Shaping a minibinder against a single-stranded DNA-binding protein

The target, single-stranded DNA-binding protein from Flavobacteriia: MNHVNLIGKVSSAPTFTQLNDGRKIAKFSMSTKEIYLDAEGKTKTRNNWHLLTAWGRWIKVLEELGQVGSEMAIEGKLVSRFYNSNGQKKYVSEVEVNDIILM

The starting design, a helical minibinder of 90 residues: DEVLEEMFRLLDEDNEAANFGVMILMSMVDDGMSPEDALEIAMQYIDSMERQADDEEQRESFRELRSYFSELRKDDELLDRFVRRLRSSQ

In silico complex, binder last:
């Protein structure tokens, strides 16, 4: 099973690109807040950023409602990529959007 | 090239801004966008993340990354070499 749920805010405006094969894709980022305890037991928060890719019916949704600061719930899947850094592979993950719920 | 070596140093240190900035750049290049267009969009993401960062260390990291990406923007050959090194396994 490959399933991801994110609840957070759009952190970068969606960009829309038409690929050579005629498909239109959107890329955008979301921030999610993480609550954790520091070494002294104090509650801290931090933002985690996620890169998302969407296609098809989500293009129009994102064009109309995908402003920075919009709160969304995302259902999707992890897609892994890797890049080389000094001969070592560095693995990163993006989210391929399956469903968007505006909040 | 000093810019590329600095960028690879940041990646080797697991610098959060560099990791995310390079991920954005390469995600778009791998999906078929030209490196030049992908860089422009990645710089827009970096600007937005800097403005939204909650602590000064994160903001400074995004500022540093932006300065290196600005050097890549000025020099297409440097940008192309950066992308090739990121894709090369050795």
């Amino acid at each position: 099973m490959n399933h991801v749920n994110l609840i957070g805010k759009v952190s970068s405006a969606p960009t829309f690109t038409q690929l050579n094969d005629g498909r239109k894709i959107a890329k955008f980022s979301m921030s999610t807040k993480e609550i954790y305890l520091d070494a002294e037991g104090k509650t801290k928060t931090r933002n985690n950023w996620h890169l998302l890719t969407a296609w098809g019916r989500w293009i129009k949704v994102l064009e109309e409602l995908g402003q920075v600061g919009s709160e969304m719930a995302i259902e999707g899947k992890l897609v892994s990529r890797f890049y080389n850094s000094n001969g070592q592979k560095k693995y990163v993950s993006e989210v391929e959007v399956n469903d968007i719920i505006l909040m | 090239d000093e810019v590329l070596e600095e960028m690879f140093r940041l990646l080797d240190e697991d610098n959060e801004a560099a990791n995310f900035g390079v991920m954005i750049l390469m995600s778009m290049v791998d999906d078929g966008m030209s490196p030049e267009d992908a860089l422009e969009i990645a710089m827009q993401y970096i600007d937005s993340m800097e403005r939204q960062a909650d602590d000064e260390e994160q903001r400074e990291s995004f500022r540093e990354l932006r300065s290196y990406f600005s050097e890549l923007r000025k020099d297409d050959e440097l940008l192309d070499r950066f992308v090739r090194r990121l894709r090369s396994s050795q």

The site lies mostly on target strands and mixes aromatic side chains (Trp49, Tyr83) with basic ones (Lys27, Arg46, Arg81, Lys90). The binder's second helix runs across it, flanked by the other helices. Every structure and outcome here is computed, not measured. Each step changes the running best, initially the starting design, and is compared with it.

Is M23N a better binder, a worse one, or equivalent? Better, by prediction, and it becomes the running best. In helix 2, Met23 rests against the target's Leu51 and Val92. Asn23 keeps the Val92 contact and hydrogen-bonds to the target's Arg81 and Ser93 backbone. A short amide seems to use polar partners that methionine leaves unengaged.

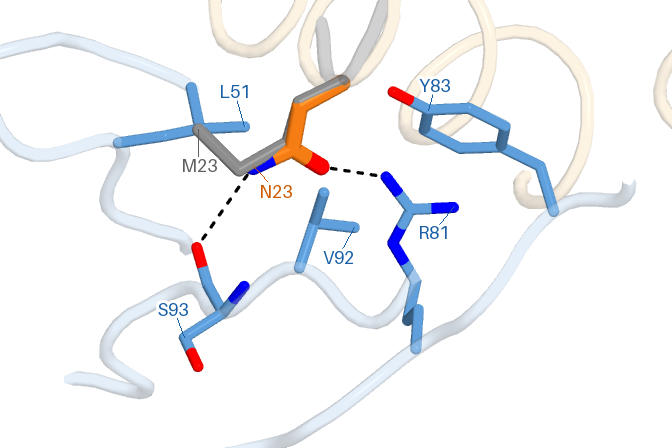
M23N beside target Leu51, Arg81, Val92 and Ser93, with the old side chain gray, the new one orange and target residues blue. Here and below, any dashes link polar atoms that lie close in one sampled model; the discussion ignores those that don't recur across predictions.

Does D55W hold the target more firmly? No, less firmly in the prediction. The binder's loop residue Asp55 forms a salt bridge with the target's Arg46, whereas tryptophan only grazes target Tyr36 and Thr45. It probably gives up a charge pair for too little packing.

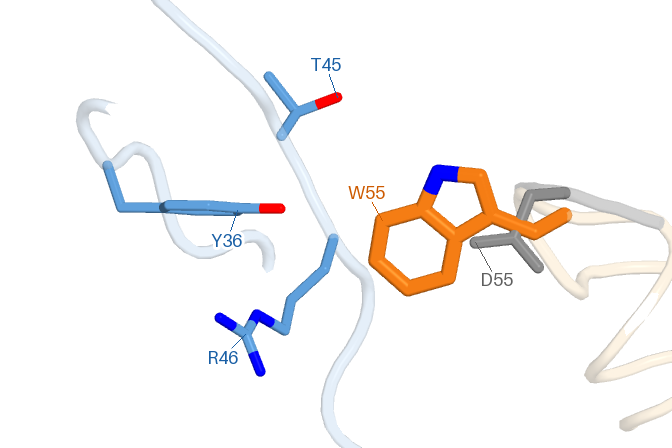
D55W with target Tyr36, Thr45 and Arg46.

Does E16F tend to improve or spoil binding? It is predicted to spoil it badly. Glu16, in helix 2, only brushes the target's Trp49, and with phenylalanine no reliable binding arrangement emerges. That faint original contact does not explain so large a loss.

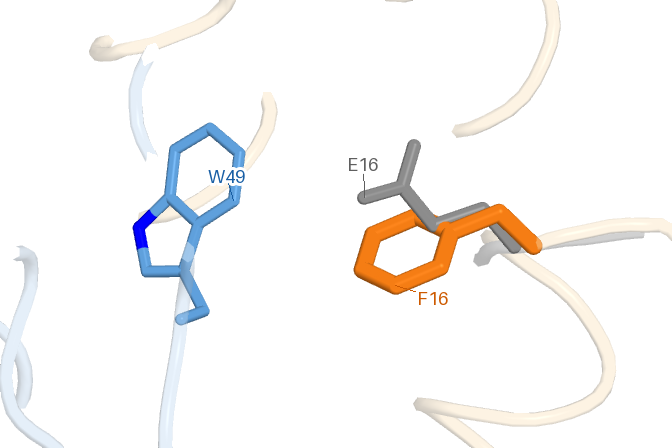
E16F with target Trp49.

What is the effect of Q52H on binding? Strongly negative, as computed. Gln52, in helix 3, lies against the target's Ser11 and hydrogen-bonds to its backbone, while its own backbone bonds to target Asn47. With histidine, the binder cannot be placed with confidence. Perhaps a rigid ring fits poorly where a flexible chain sits.

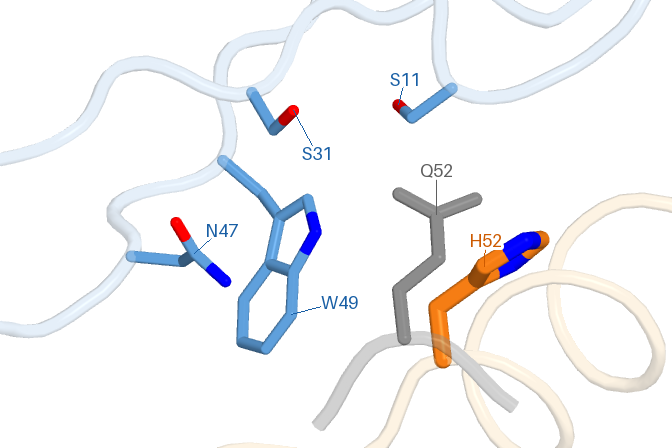
Q52H with target Ser11, Ser31, Asn47 and Trp49.

Would D31V be preferred over the running best? No, the running best is expected to bind far better. Asp31, in helix 2, touches the target's Ile25 and forms a salt bridge with its Lys27. Valine yields no trustworthy model of the complex. It cannot pair with lysine and its branched shape suits helices poorly, and either might matter.

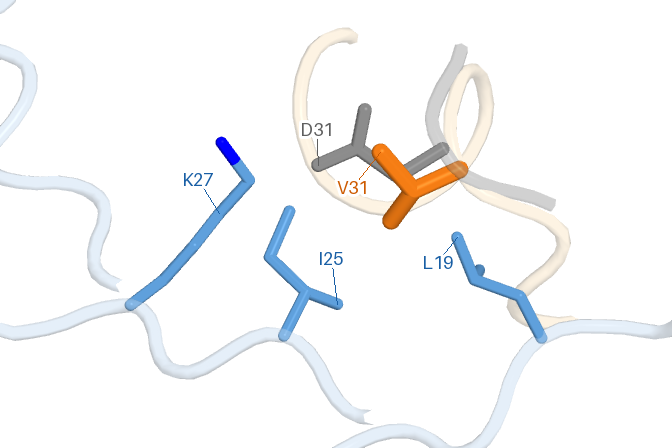
D31V with target Leu19, Ile25 and Lys27.

Are V22E, M33R and Y45S together better, worse or equivalent? Worse, by prediction. In helix 2, Glu22 loses valine's packing against target Tyr83. In the following loop, Arg33 adds hydrogen bonds to target Thr17 and the Phe16 backbone, where methionine makes little contact. In helix 3, Ser45 gives up tyrosine's packing on target Ser12, Phe28 and Ser29, and its bonds to the target backbone. Lost packing may outweigh the new bonds, but no single change can be blamed.

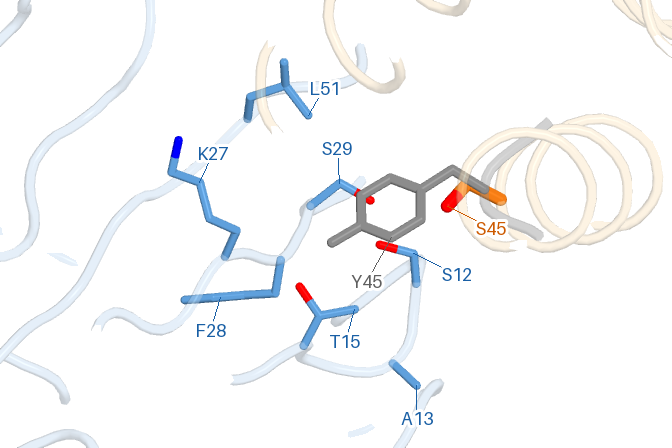
Y45S with target Ser12, Lys27, Phe28 and Ser29.

Do F8D, S88A and S89N together give a firmer hold? No, the modelled hold is weaker. In helix 1, Phe8 lies against target Ser85, while Asp8 meets target Asn86 instead. At the binder's tail, Ala88 loses serine's backbone hydrogen bond to target Asn84, and Asn89 drops an already faint contact there. The binder's Asp12 also loses its bond to Ser85, so this edge seems loosened, though the individual effects are unknown.

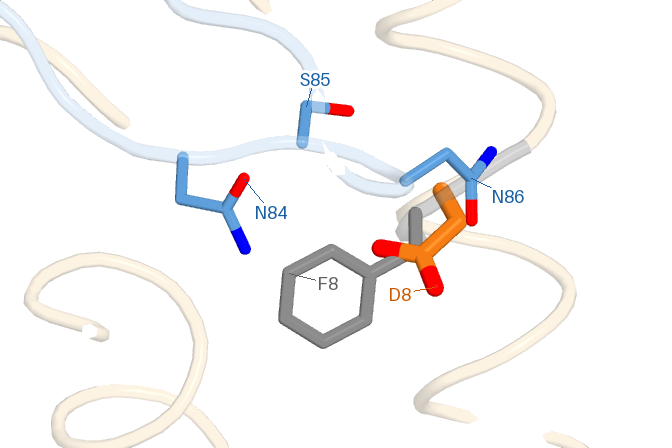
F8D with target Asn84, Ser85 and Asn86.

Does M28F improve or spoil binding? It is predicted to improve it, and it is carried forward. Met28, in helix 2, packs against the target's Lys27, and phenylalanine reaches target Thr15 as well. The broad ring plausibly covers both lysine's hydrocarbon stem and threonine's methyl group.

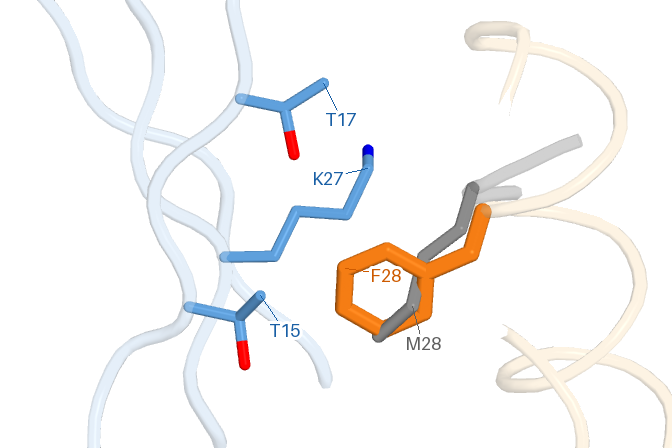
M28F with target Thr15, Thr17 and Lys27.

What is the effect of N19Q? Neutral in the prediction, so Asn19 stays. In this model, that helix 2 residue skims target Tyr83 and Lys90, and glutamine skims only Tyr83. Lengthening the amide appears to gain nothing.

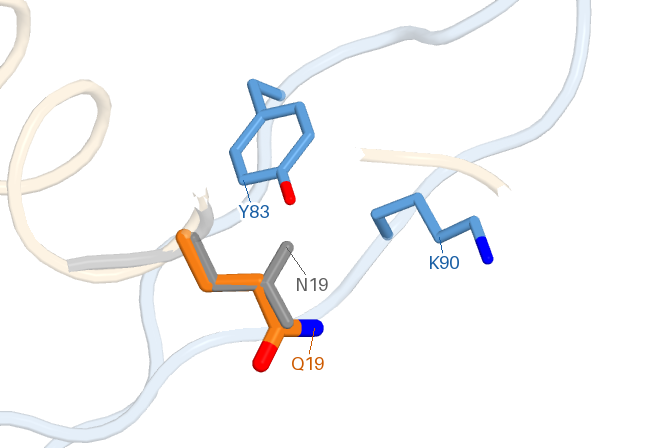
N19Q with target Tyr83 and Lys90.

Would D12N be preferred? No, the two are expected to bind about equally, and Asp12 stays. From helix 1, aspartate hydrogen-bonds to target Ser85 and Asn86. Asparagine keeps only the Ser85 bond, but the binder's Arg85 picks up Asn86, which may compensate. The negative charge looks dispensable.

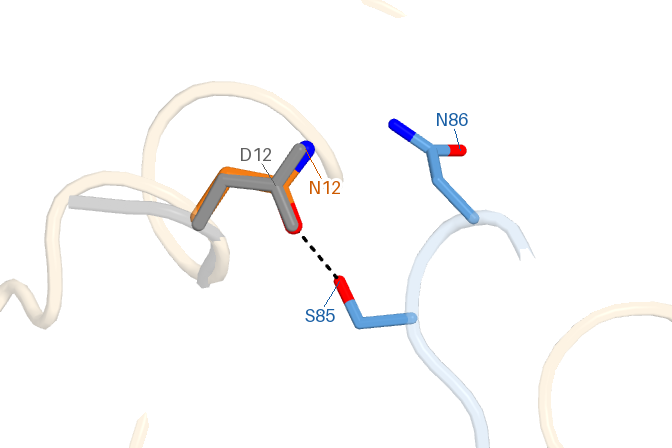
D12N with target Ser85 and Asn86.

Is M26L better, worse or equivalent? Better, as computed, and it joins the running best. Met26, in helix 2, hardly reaches the target's Arg81, while leucine settles against its Tyr83. Nearby, binder Asn23 and Ser27 gain hydrogen bonds to the target. A compact nonpolar group on the tyrosine ring may help seat the helix.

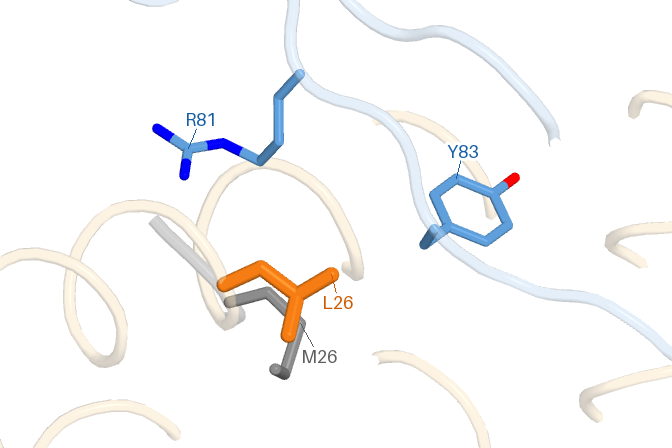
M26L with target Arg81 and Tyr83.

Does L26Y hold the target more firmly? No, far less firmly by prediction. Tyrosine keeps leucine's contact with target Tyr83 and adds Arg81, but binder Asn19 loses its bond to Tyr83, and Asn23 its bond to the target's Ser93 backbone. The larger ring may nudge its neighbours out of position.

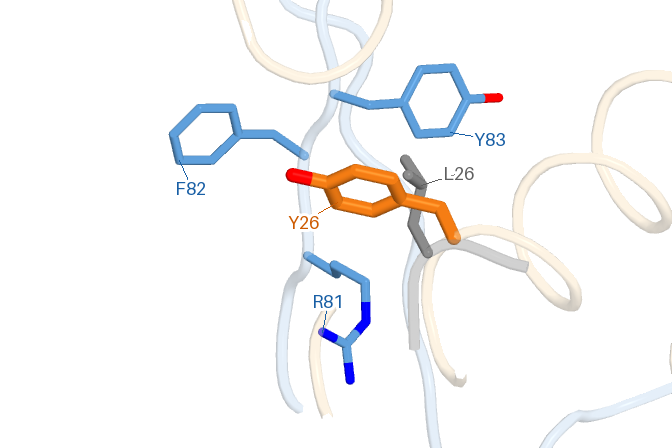
L26Y with target Arg81, Phe82 and Tyr83.

Does R85L improve or spoil binding? It seems to do neither in the prediction, so Arg85 stays. This helix 5 residue bonds to target Asn84 through its backbone, as does leucine, which probably explains the tolerance.

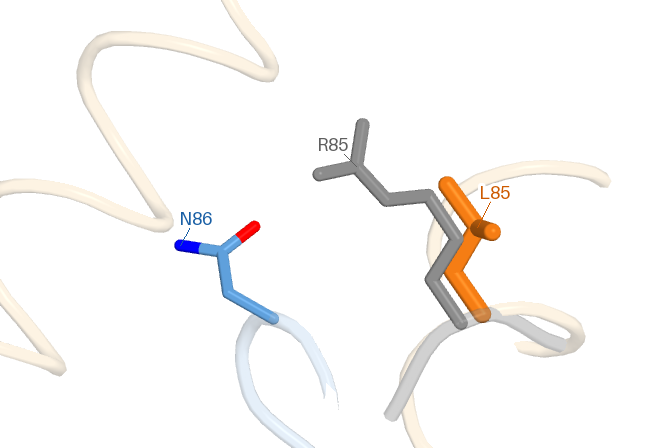
R85L with target Asn86.

What is the effect of N19F? Negative, as modelled. In the current running best, Asn19 hydrogen-bonds to target Tyr83. Phenylalanine instead packs against Tyr83 and Val92, and distant contacts with target Arg46, Asn47 and Asn84 disappear. Since glutamine is tolerated earlier, this position seems to prefer an amide to a bulky ring.

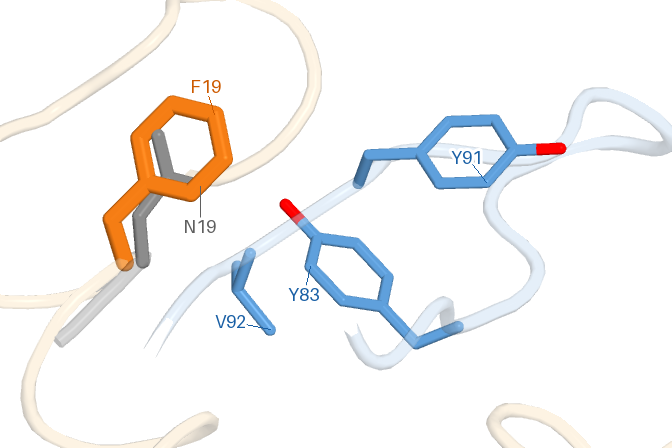
N19F with target Tyr83, Tyr91 and Val92.

Would L26Q be preferred? No, the running best is predicted to bind far better. Glutamine hydrogen-bonds to the target's Phe82 backbone, but leucine's packing on Tyr83 is lost, along with that of binder Val22. Taken with methionine and tyrosine, this suggests that position 26 needs both nonpolar character and a compact shape.

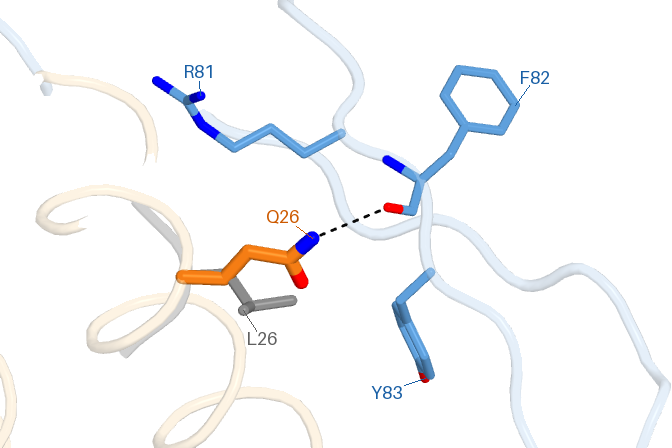
L26Q with target Arg81, Phe82 and Tyr83.

Is F62I better, worse or equivalent? Better, by prediction, making it the new running best. From helix 4, both side chains lie against the target's Trp49. Binder Gln52 gains a hydrogen bond to target Ser11, but other contacts vanish, so the reason for the gain is unclear.

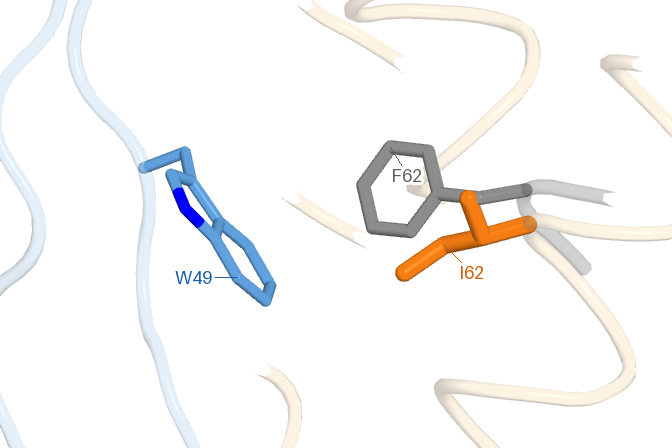
F62I with target Trp49.

Do Y45M, Q52M and I62F together give a firmer hold? Yes, a firmer one is predicted, and all are kept. Met45 stays against target Ser12 and Phe28, losing tyrosine's Ser29 contact and its bond to the Lys27 backbone. Met52 stays against target Ser11 without glutamine's hydrogen bonds, and the restored Phe62 still meets Trp49. Binder Phe20, Ile41 and Ser48 gain packing on target Ser29, Thr15 and Ser12, respectively. Flexible nonpolar chains may let helix 3 settle closer, but the credit cannot be divided.

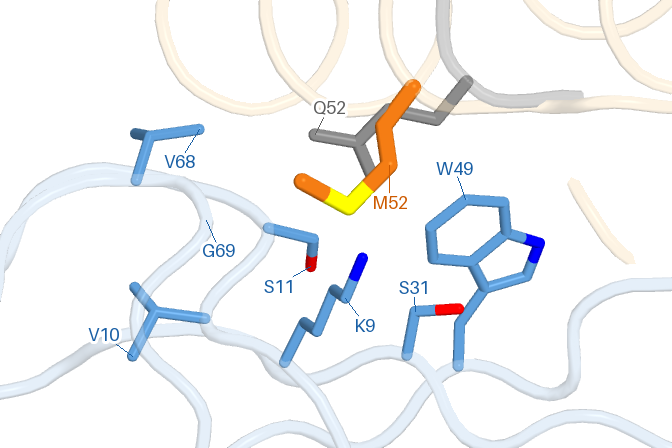
Q52M with target Val10, Ser11, Ser31 and Trp49.

This last design is the overall best. It differs from the start by M23N, M26L, M28F, Y45M and Q52M, and is predicted to bind far better, with a confidently modelled interface.

Its sequence: DEVLEEMFRLLDEDNEAANFGVNILLSFVDDGMSPEDALEIAMQMIDSMERMADDEEQRESFRELRSYFSELRKDDELLDRFVRRLRSSQ

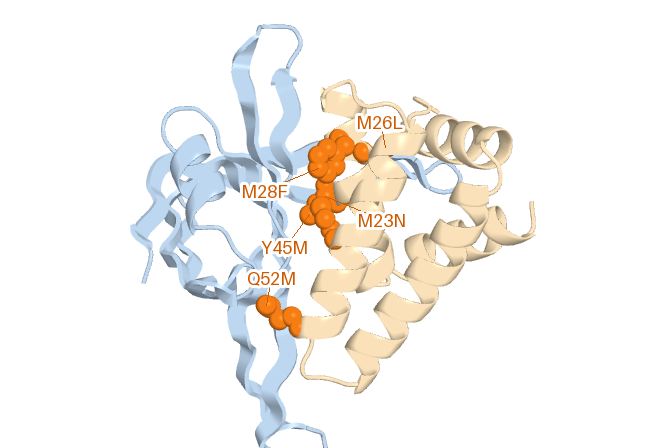
The final complex, target pale blue and binder pale orange, with side chains that differ from the start as orange spheres.

The predictions favor a binder whose second helix matches each part of this mixed surface. That means a short amide at binder position 23 for target Arg81 and Ser93, leucine at 26 against Tyr83, an aromatic ring at 28 over Thr15 and Lys27, and aspartate at 31 paired with Lys27. An amide suits position 19, and the final model keeps binder Glu16 paired with target Arg46. Binder Ser27 and Asp30, never varied, add polar contacts with target Lys27, Glu94 and Arg81.

Around the target's Trp49, the favored design gathers nonpolar side chains: binder Phe20, Met49 and Phe62, with isoleucine also serving at 62. Methionines at 45 and 52 suit the target's Ser11 and Ser12 loop, though they are tried only in combination. Binder positions 12 and 85 tolerate the replacements tried.

The predictions argue against large rings at binder positions 16, 19, 26 and 55, histidine at 52, glutamine at 26 and valine at 31. On this target, an added contact seems worthwhile only when the surrounding interface stays well seated.